Biochemist: The target is a CASTOR ACT domain-containing protein from Flavobacteriales: MNFQFYLFPKKYVFTKSIGFDKHSLLFFNESKYNTSIIEKSKALNLRIDYTFESRCIKLMTKTKLTDVGISSKITSILASNDIPCNVISGYENDYFFVPVNDGLKAFQILNSLS

The starting binder is an antibody Fv: VH: EVQLVESGGGLVQPKGSLKLSCAASGFTFSDYSMNWVRQAPGKGLEWVARIMSKRLNYVTYYADSVKDRFTISRDDSQSMLYLQMNNLKTEDTAMYYCVRSDFAYWGQGTSVTVSS VL: DIQMTQSPASLSASVGETVTITCRASGNVLGLLAWFQQKQGKSPQLLVYNSKNLKDGVPSRFSGSGSGTQYSLKINSLQPEDFGSYYCQHSVTDIRTFGGGTKLEIK

Predicted complex (target, then binder):
Amino acid sequence: MNFQFYLFPKKYVFTKSIGFDKHSLLFFNESKYNTSIIEKSKALNLRIDYTFESRCIKLMTKTKLTDVGISSKITSILASNDIPCNVISGYENDYFFVPVNDGLKAFQILNSLS
Amino acid sequence: EVQLVESGGGLVQPKGSLKLSCAASGFTFSDYSMNWVRQAPGKGLEWVARIMSKRLNYVTYYADSVKDRFTISRDDSQSMLYLQMNNLKTEDTAMYYCVRSDFAYWGQGTSVTVSS
Amino acid sequence: DIQMTQSPASLSASVGETVTITCRASGNVLGLLAWFQQKQGKSPQLLVYNSKNLKDGVPSRFSGSGSGTQYSLKINSLQPEDFGSYYCQHSVTDIRTFGGGTKLEIK
Repeated sequence: MNFQFYLFPKKYVFTKSIGFDKHSLLFFNESKYNTSIIEKSKALNLRIDYTFESRCIKLMTKTKLTDVGISSKITSILASNDIPCNVISGYENDYFFVPVNDGLKAFQILNSLS
Repeated sequence: EVQLVESGGGLVQPKGSLKLSCAASGFTFSDYSMNWVRQAPGKGLEWVARIMSKRLNYVTYYADSVKDRFTISRDDSQSMLYLQMNNLKTEDTAMYYCVRSDFAYWGQGTSVTVSS
Repeated sequence: DIQMTQSPASLSASVGETVTITCRASGNVLGLLAWFQQKQGKSPQLLVYNSKNLKDGVPSRFSGSGSGTQYSLKINSLQPEDFGSYYCQHSVTDIRTFGGGTKLEIK
């Protein structure tokens, strides 16, 4: 089984946000605040506080929200190789956020899966 | 230059205890999970224990052969890895290596002999 | 735990020959398999990681292949410095099991 991955060229950060911005990679409403994932350059330009400077790796293989196991296995493999990971499950695809300095290593590991 | 230097090996009697140390330098120690690997005389490599990095909450794993007798630990402020070995058995006789998580960097090893 | 079975346990060969060492896993290791070389009296050295990737500085006469549960290390045109012991290891789980080793001796 072959998995296809795409490493986004830009760097991303996690922020707290009050308002929706259509250019955010993610906007997620949480009761007391909103979580946004935006390009690092945008956070710097707007002087927004942020955390978890990261790279984003998209699993190009479509997944259903009811599918079980694949994202868990990927995160476990990354952790076993010293890479912490945050997973965002989209409607059709999963997205893996890893520390910025681990992006190329993570991508190489995931492309080696066979 | 990445360096791993083990110490604390020696001769010990069965049921005794010994604490191994590994001094790390040349990299940000707290970012890496660390391992102990051993090799009995004339035998193959056996993974012993692993402690995850700070970013992965220092979770520990052990081979079944040493579980409940050995304790892996680390001191990130001193860049030190440890292996506390209790209730030692003759089959624990081996060269013990300190190994970084990528397995690209190994120490020279420290020898442990368990003999009555 | 995933167990690793290496074959052969020992192998005699002459300089210039091509040899292949195999490693079989008891469960799928998804290409996350490494090969190590250990010369007498020395610490092991990483040769291949993620089944096919040569570590920097490793001669191109070494190559790794395989997927799933079956993996091989091939050494083309053996040199005197290639004799020693070889070990496979998986990194698919938090347990890092080694194979039993293959001793490569000069004929």

Where do they meet?

Structural biologist: Around two target helices, one carrying Lys73 to Asn81 and the other Asp102 to Ser112, plus loop residues including Phe3, Asp82, Pro84, Leu113 and Ser114. Numbering runs sequentially along each chain, and antibody residues are marked VH or VL. All structures and binding outcomes here are computed, not measured.

Biochemist: Would VL Leu30 to Ile, together with VL Thr93 to Phe, be worth keeping?

Structural biologist: No, predicted binding declines sharply. In CDR-L1, VL Leu30 rests against target Lys73 and makes a backbone hydrogen bond with Ser114, while VL Thr93 in CDR-L3 only grazes Ser80. The variant has no reliable binding pose, and either replacement could be responsible.

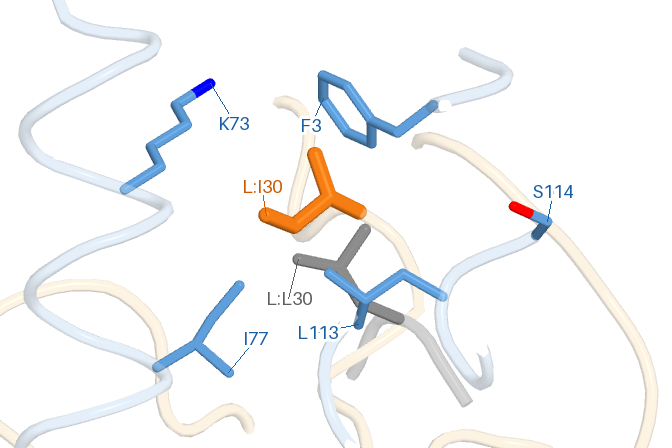
VL Leu30 to Ile near target Phe3, Lys73 and Ser114, with the old side chain gray, the new one orange and target residues blue. Here and below, any dashes link polar atoms that lie close in one sampled model; some don't hold up in repeat predictions, and the text doesn't count them.

Biochemist: Should VH Ser33 to Tyr and VH Arg50 to Val go in as a pair?

Structural biologist: No, they seem to undermine modelled binding severely. VH Ser33 in CDR-H1 hydrogen-bonds to target Asp82, and VH Arg50 in CDR-H2 to the Ser80 backbone. Afterwards, no convincing complex forms. Tyrosine may crowd the site and valine's side chain cannot hydrogen-bond, but this round cannot separate those effects.

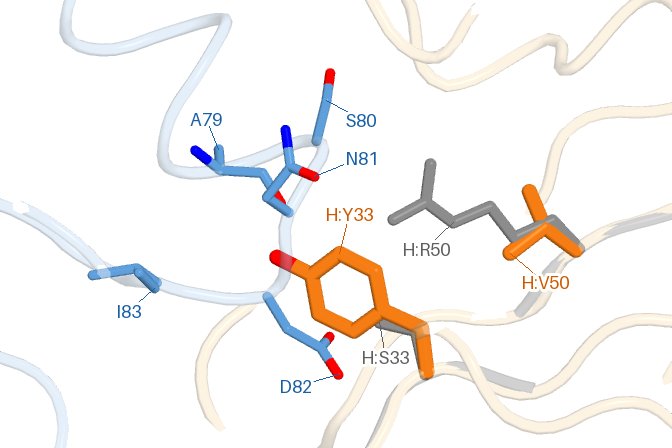
VH Ser33 to Tyr and VH Arg50 to Val, laid onto the earlier pose beside target Ser80 and Asp82.

Biochemist: True or false: VL Lys52 to Arg would outperform the best design so far.

Structural biologist: False, they are predicted to roughly tie. This CDR-L2 lysine brushes target Ser114, and arginine brushes Ser112 as well. Trading one long positive side chain for another at the rim probably matters little, so lysine stays.

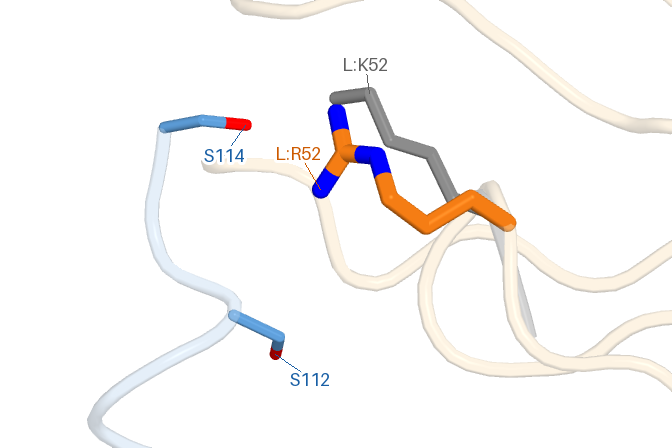
VL Lys52 to Arg beside target Ser112 and Ser114.

Biochemist: How would you rate VL Asn50 to Tyr?

Structural biologist: Beneficial, by the prediction. The asparagine, also in CDR-L2, lies against target Ser112 alone, whereas tyrosine extends along that helix to Gln108 and Ile109. Its broad ring plausibly covers nonpolar surface that asparagine leaves open. It joins the best design so far.

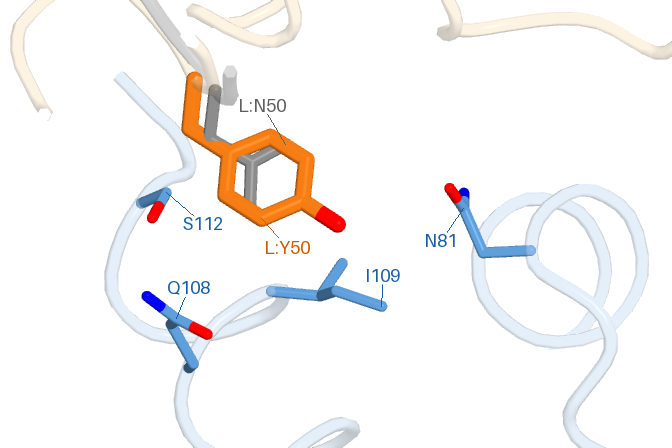
VL Asn50 to Tyr with target Gln108, Ile109 and Ser112.

Biochemist: What happens if we go with VL Arg96 to Asn?

Structural biologist: Predicted binding gets much weaker. The arginine reaches from CDR-L3 to hydrogen-bond with the target's Ser80 backbone, and with asparagine the pose becomes uncertain. Asparagine can donate hydrogen bonds too, but may be too short here.

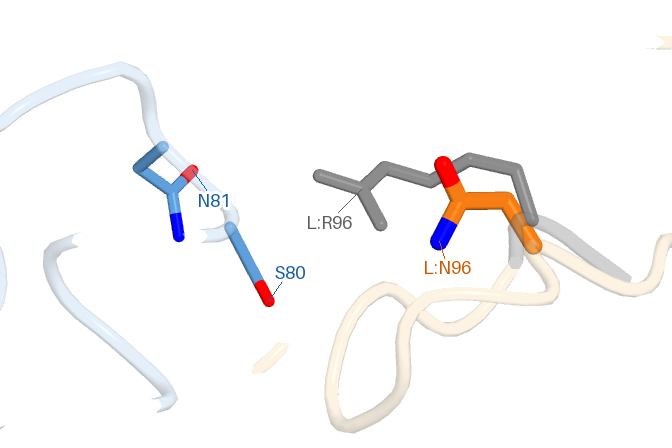
VL Arg96 to Asn, laid onto the earlier pose near target Ser80 and Asn81.

Biochemist: Should VH Ser33 to Asp be considered a downgrade?

Structural biologist: Yes, a large predicted downgrade. Serine hydrogen-bonds to target Asp82, while the aspartate variant settles into no dependable pose. Putting a negative charge beside another, in place of a hydrogen-bond donor, is a likely cause.

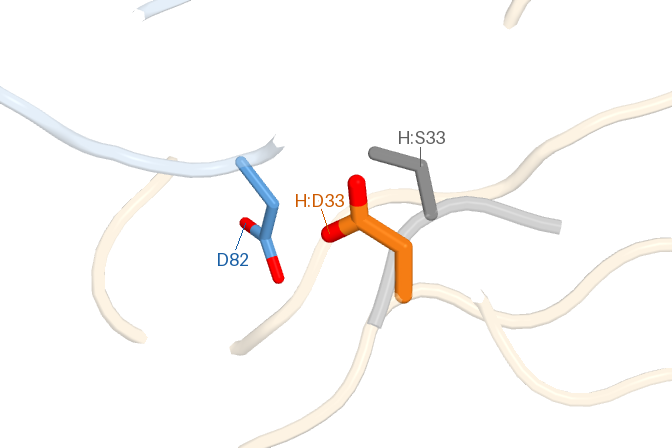
VH Ser33 to Asp beside target Asp82.

Biochemist: If we adopted VH Arg55 to Val, would it be worth keeping?

Structural biologist: No, computed binding falls steeply. This CDR-H2 arginine hydrogen-bonds to the backbone of target Asp82, leans on Pro84 and forms a salt bridge with Asp102. Valine yields no trustworthy pose, presumably because it has neither the reach nor the polar tip for that work.

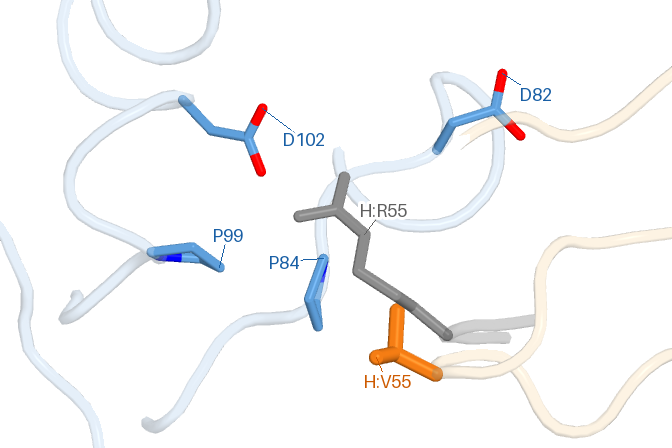
VH Arg55 to Val with target Asp82, Pro84 and Asp102.

Biochemist: Should VL Thr93 to Asp go into affinity maturation?

Structural biologist: It's optional; predicted binding seems about the same. Threonine's glancing contact with target Ser80 becomes a backbone hydrogen bond, and VL Leu30 picks up Leu113. Those additions bring no clear benefit, and the contacts don't say why. Threonine stays.

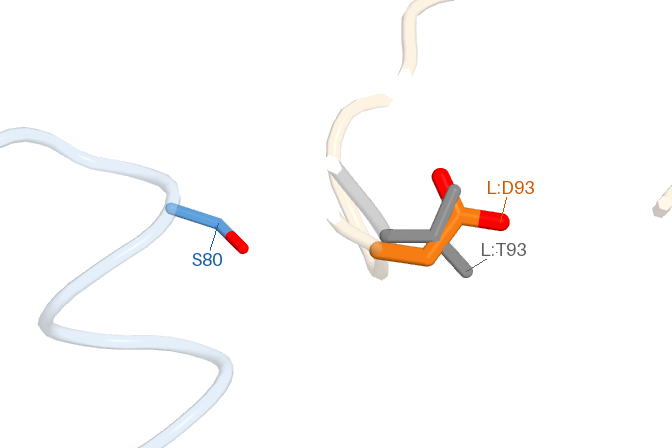
VL Thr93 to Asp beside target Ser80.

Biochemist: True or false: VH Asp31 to Asn would beat the best design so far.

Structural biologist: False, the model has them about level. This CDR-H1 aspartate has no lasting contact with the target, and asparagine only skims Asp82. The position is probably too peripheral for its charge to count, and the replacement is left out.

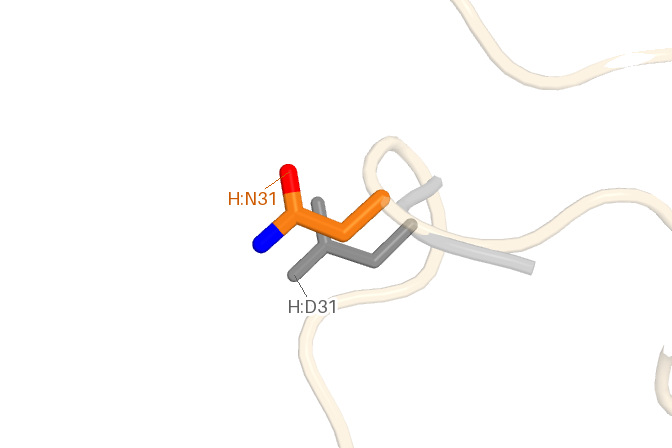
VH Asp31 to Asn, with no target residue close enough to be drawn.

Biochemist: Rate VH Ser101 to Gly combined with VL Leu30 to Trp.

Structural biologist: Beneficial, according to the model, and both are carried forward. In CDR-H3, glycine gives up serine's hydrogen bond to target Asp82. Tryptophan keeps the Lys73 contact and the Ser114 backbone bond, and adds Phe3 and Leu113. Elsewhere, VH Met52 settles against Asp82 and VH Arg50 stops resting on Ser80. The larger ring's hydrophobic coverage is an attractive explanation, but neither replacement is tested alone.

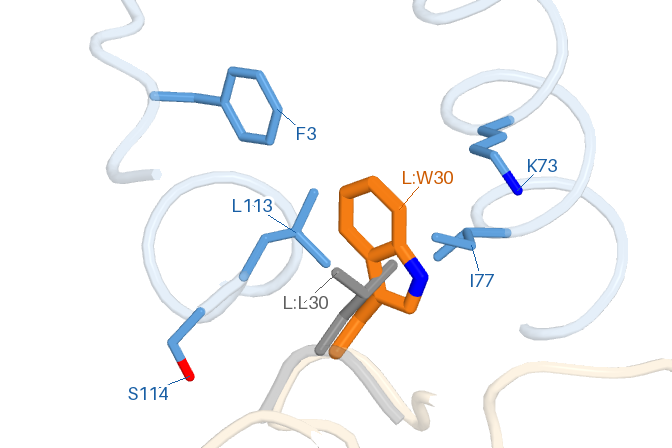
VL Leu30 to Trp among target Phe3, Lys73, Leu113 and Ser114.

Biochemist: What happens with VH Ser33 to Lys?

Structural biologist: Modelled binding gets far weaker. Serine's backbone hydrogen-bonds to target Asp82, and with lysine no credible pose remains, although its charge complements Asp82. Since aspartate and the pair containing tyrosine also fare badly, I infer that size matters here, with little room for anything beyond serine.

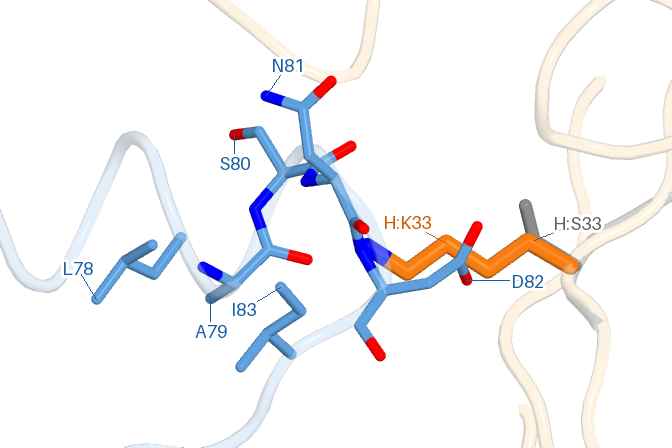
VH Ser33 to Lys, laid onto the earlier pose near target Asn81, Asp82 and Ile83.

Biochemist: Would VL Arg96 to Tyr count as a downgrade?

Structural biologist: Yes, a predicted downgrade. Tyrosine keeps the hydrogen bond to the target's Ser80 backbone and also presses against that residue, so the contacts don't explain the decline. Taken with asparagine's larger drop, it suggests that reach helps and that arginine's charge or flexibility adds something more.

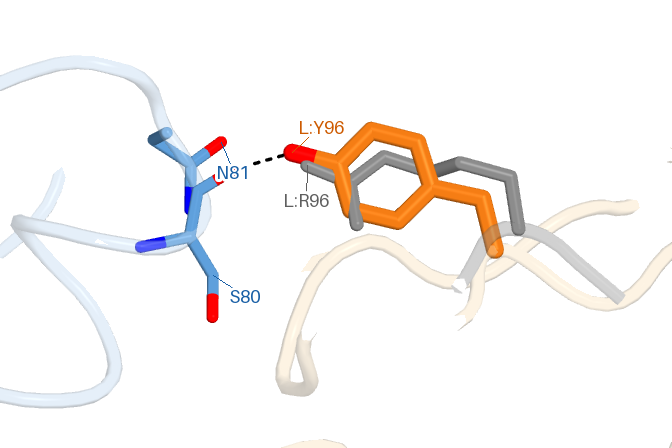
VL Arg96 to Tyr with target Ser80 and Asn81.

Biochemist: Would VH Arg55 to Asp be worth adopting?

Structural biologist: No, predicted binding declines. The bonds to target Asp82 and Asp102 vanish, leaving a faint touch on Pro84. VH Met52 also leaves Asp82, while VL Thr93 and VL Asp94 gain backbone hydrogen bonds to Ser80. Losing arginine's long, positive side chain likely hurts, as with valine, though why valine fares worse is unclear.

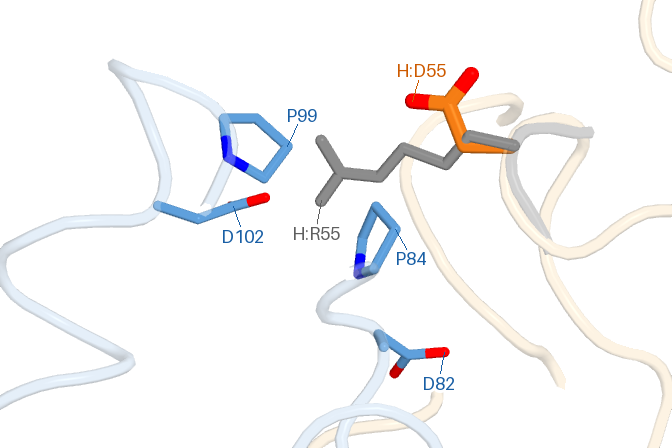
VH Arg55 to Asp with target Asp82, Pro84 and Asp102.

Biochemist: Should VL Asp94 to Phe go in?

Structural biologist: Yes, it seems to boost predicted binding, and it enters the best design so far. This CDR-L3 residue trades a hydrogen bond with target Ser80 for packing against Ala79 and Ser80. VL Val92 gains a backbone hydrogen bond to Ser80, while VH Met52 loses Asp82 and VL Leu32 loses Ile77. Small helix residues may offer a flat surface that suits a ring better than a charge.

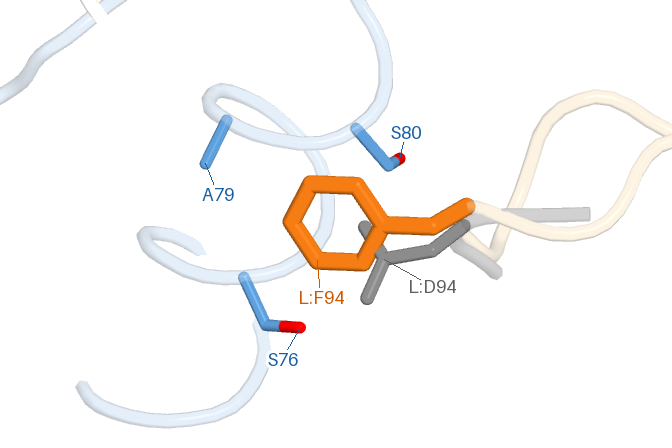
VL Asp94 to Phe against target Ser76, Ala79 and Ser80.

Biochemist: True or false: VL Ser91 to Asn would outperform the best design so far.

Structural biologist: False, the prediction is essentially a tie. Either residue at this CDR-L3 position makes a backbone hydrogen bond with target Asn81, which probably depends little on the side chain. Serine stays.

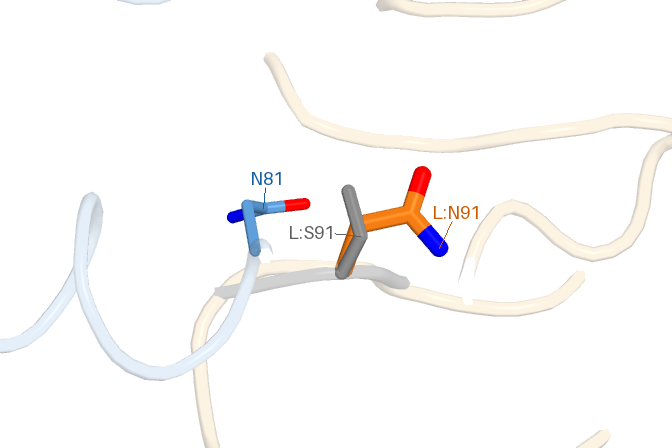
VL Ser91 to Asn beside target Asn81.

Biochemist: Which design comes out best overall?

Structural biologist: The one carrying VL Asn50 to Tyr, VL Leu30 to Trp, VL Asp94 to Phe and VH Ser101 to Gly. It is predicted to bind far better than the start, with moderate confidence in the interface. Its sequence is: VH: EVQLVESGGGLVQPKGSLKLSCAASGFTFSDYSMNWVRQAPGKGLEWVARIMSKRLNYVTYYADSVKDRFTISRDDSQSMLYLQMNNLKTEDTAMYYCVRGDFAYWGQGTSVTVSS VL: DIQMTQSPASLSASVGETVTITCRASGNVWGLLAWFQQKQGKSPQLLVYYSKNLKDGVPSRFSGSGSGTQYSLKINSLQPEDFGSYYCQHSVTFIRTFGGGTKLEIK

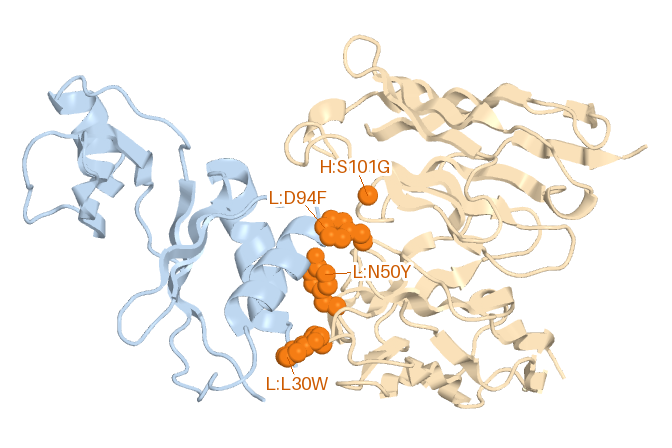
The final complex, with the target pale blue, the binder pale orange and side chains that differ from the start as orange spheres.

Biochemist: So what does this target want from a binder?

Structural biologist: The predictions favor a polar core with aromatic packing around it. The core wants a small serine at VH position 33 for target Asp82, VH Arg55 spanning Asp82, Pro84 and Asp102, and VL Arg96 reaching Ser80 and Asn81. VH Arg50, which bonds to Ser80 and ends up in a salt bridge with Asp82, looks worth keeping too, though it is never replaced alone.

Around that core, they favor VL Tyr50 along target Gln108, Ile109 and Ser112, and VL Phe94 over Ala79 and Ser80. VL Trp30 against Phe3 and Lys73 is favored only in company with VH Gly101.

They argue against larger or charged residues at VH position 33, against replacing VH Arg55 or VL Arg96, and against pairing VL Ile30 with VL Phe93. Conservative changes at the rim, or one more hydrogen bond by itself, bring little expected gain.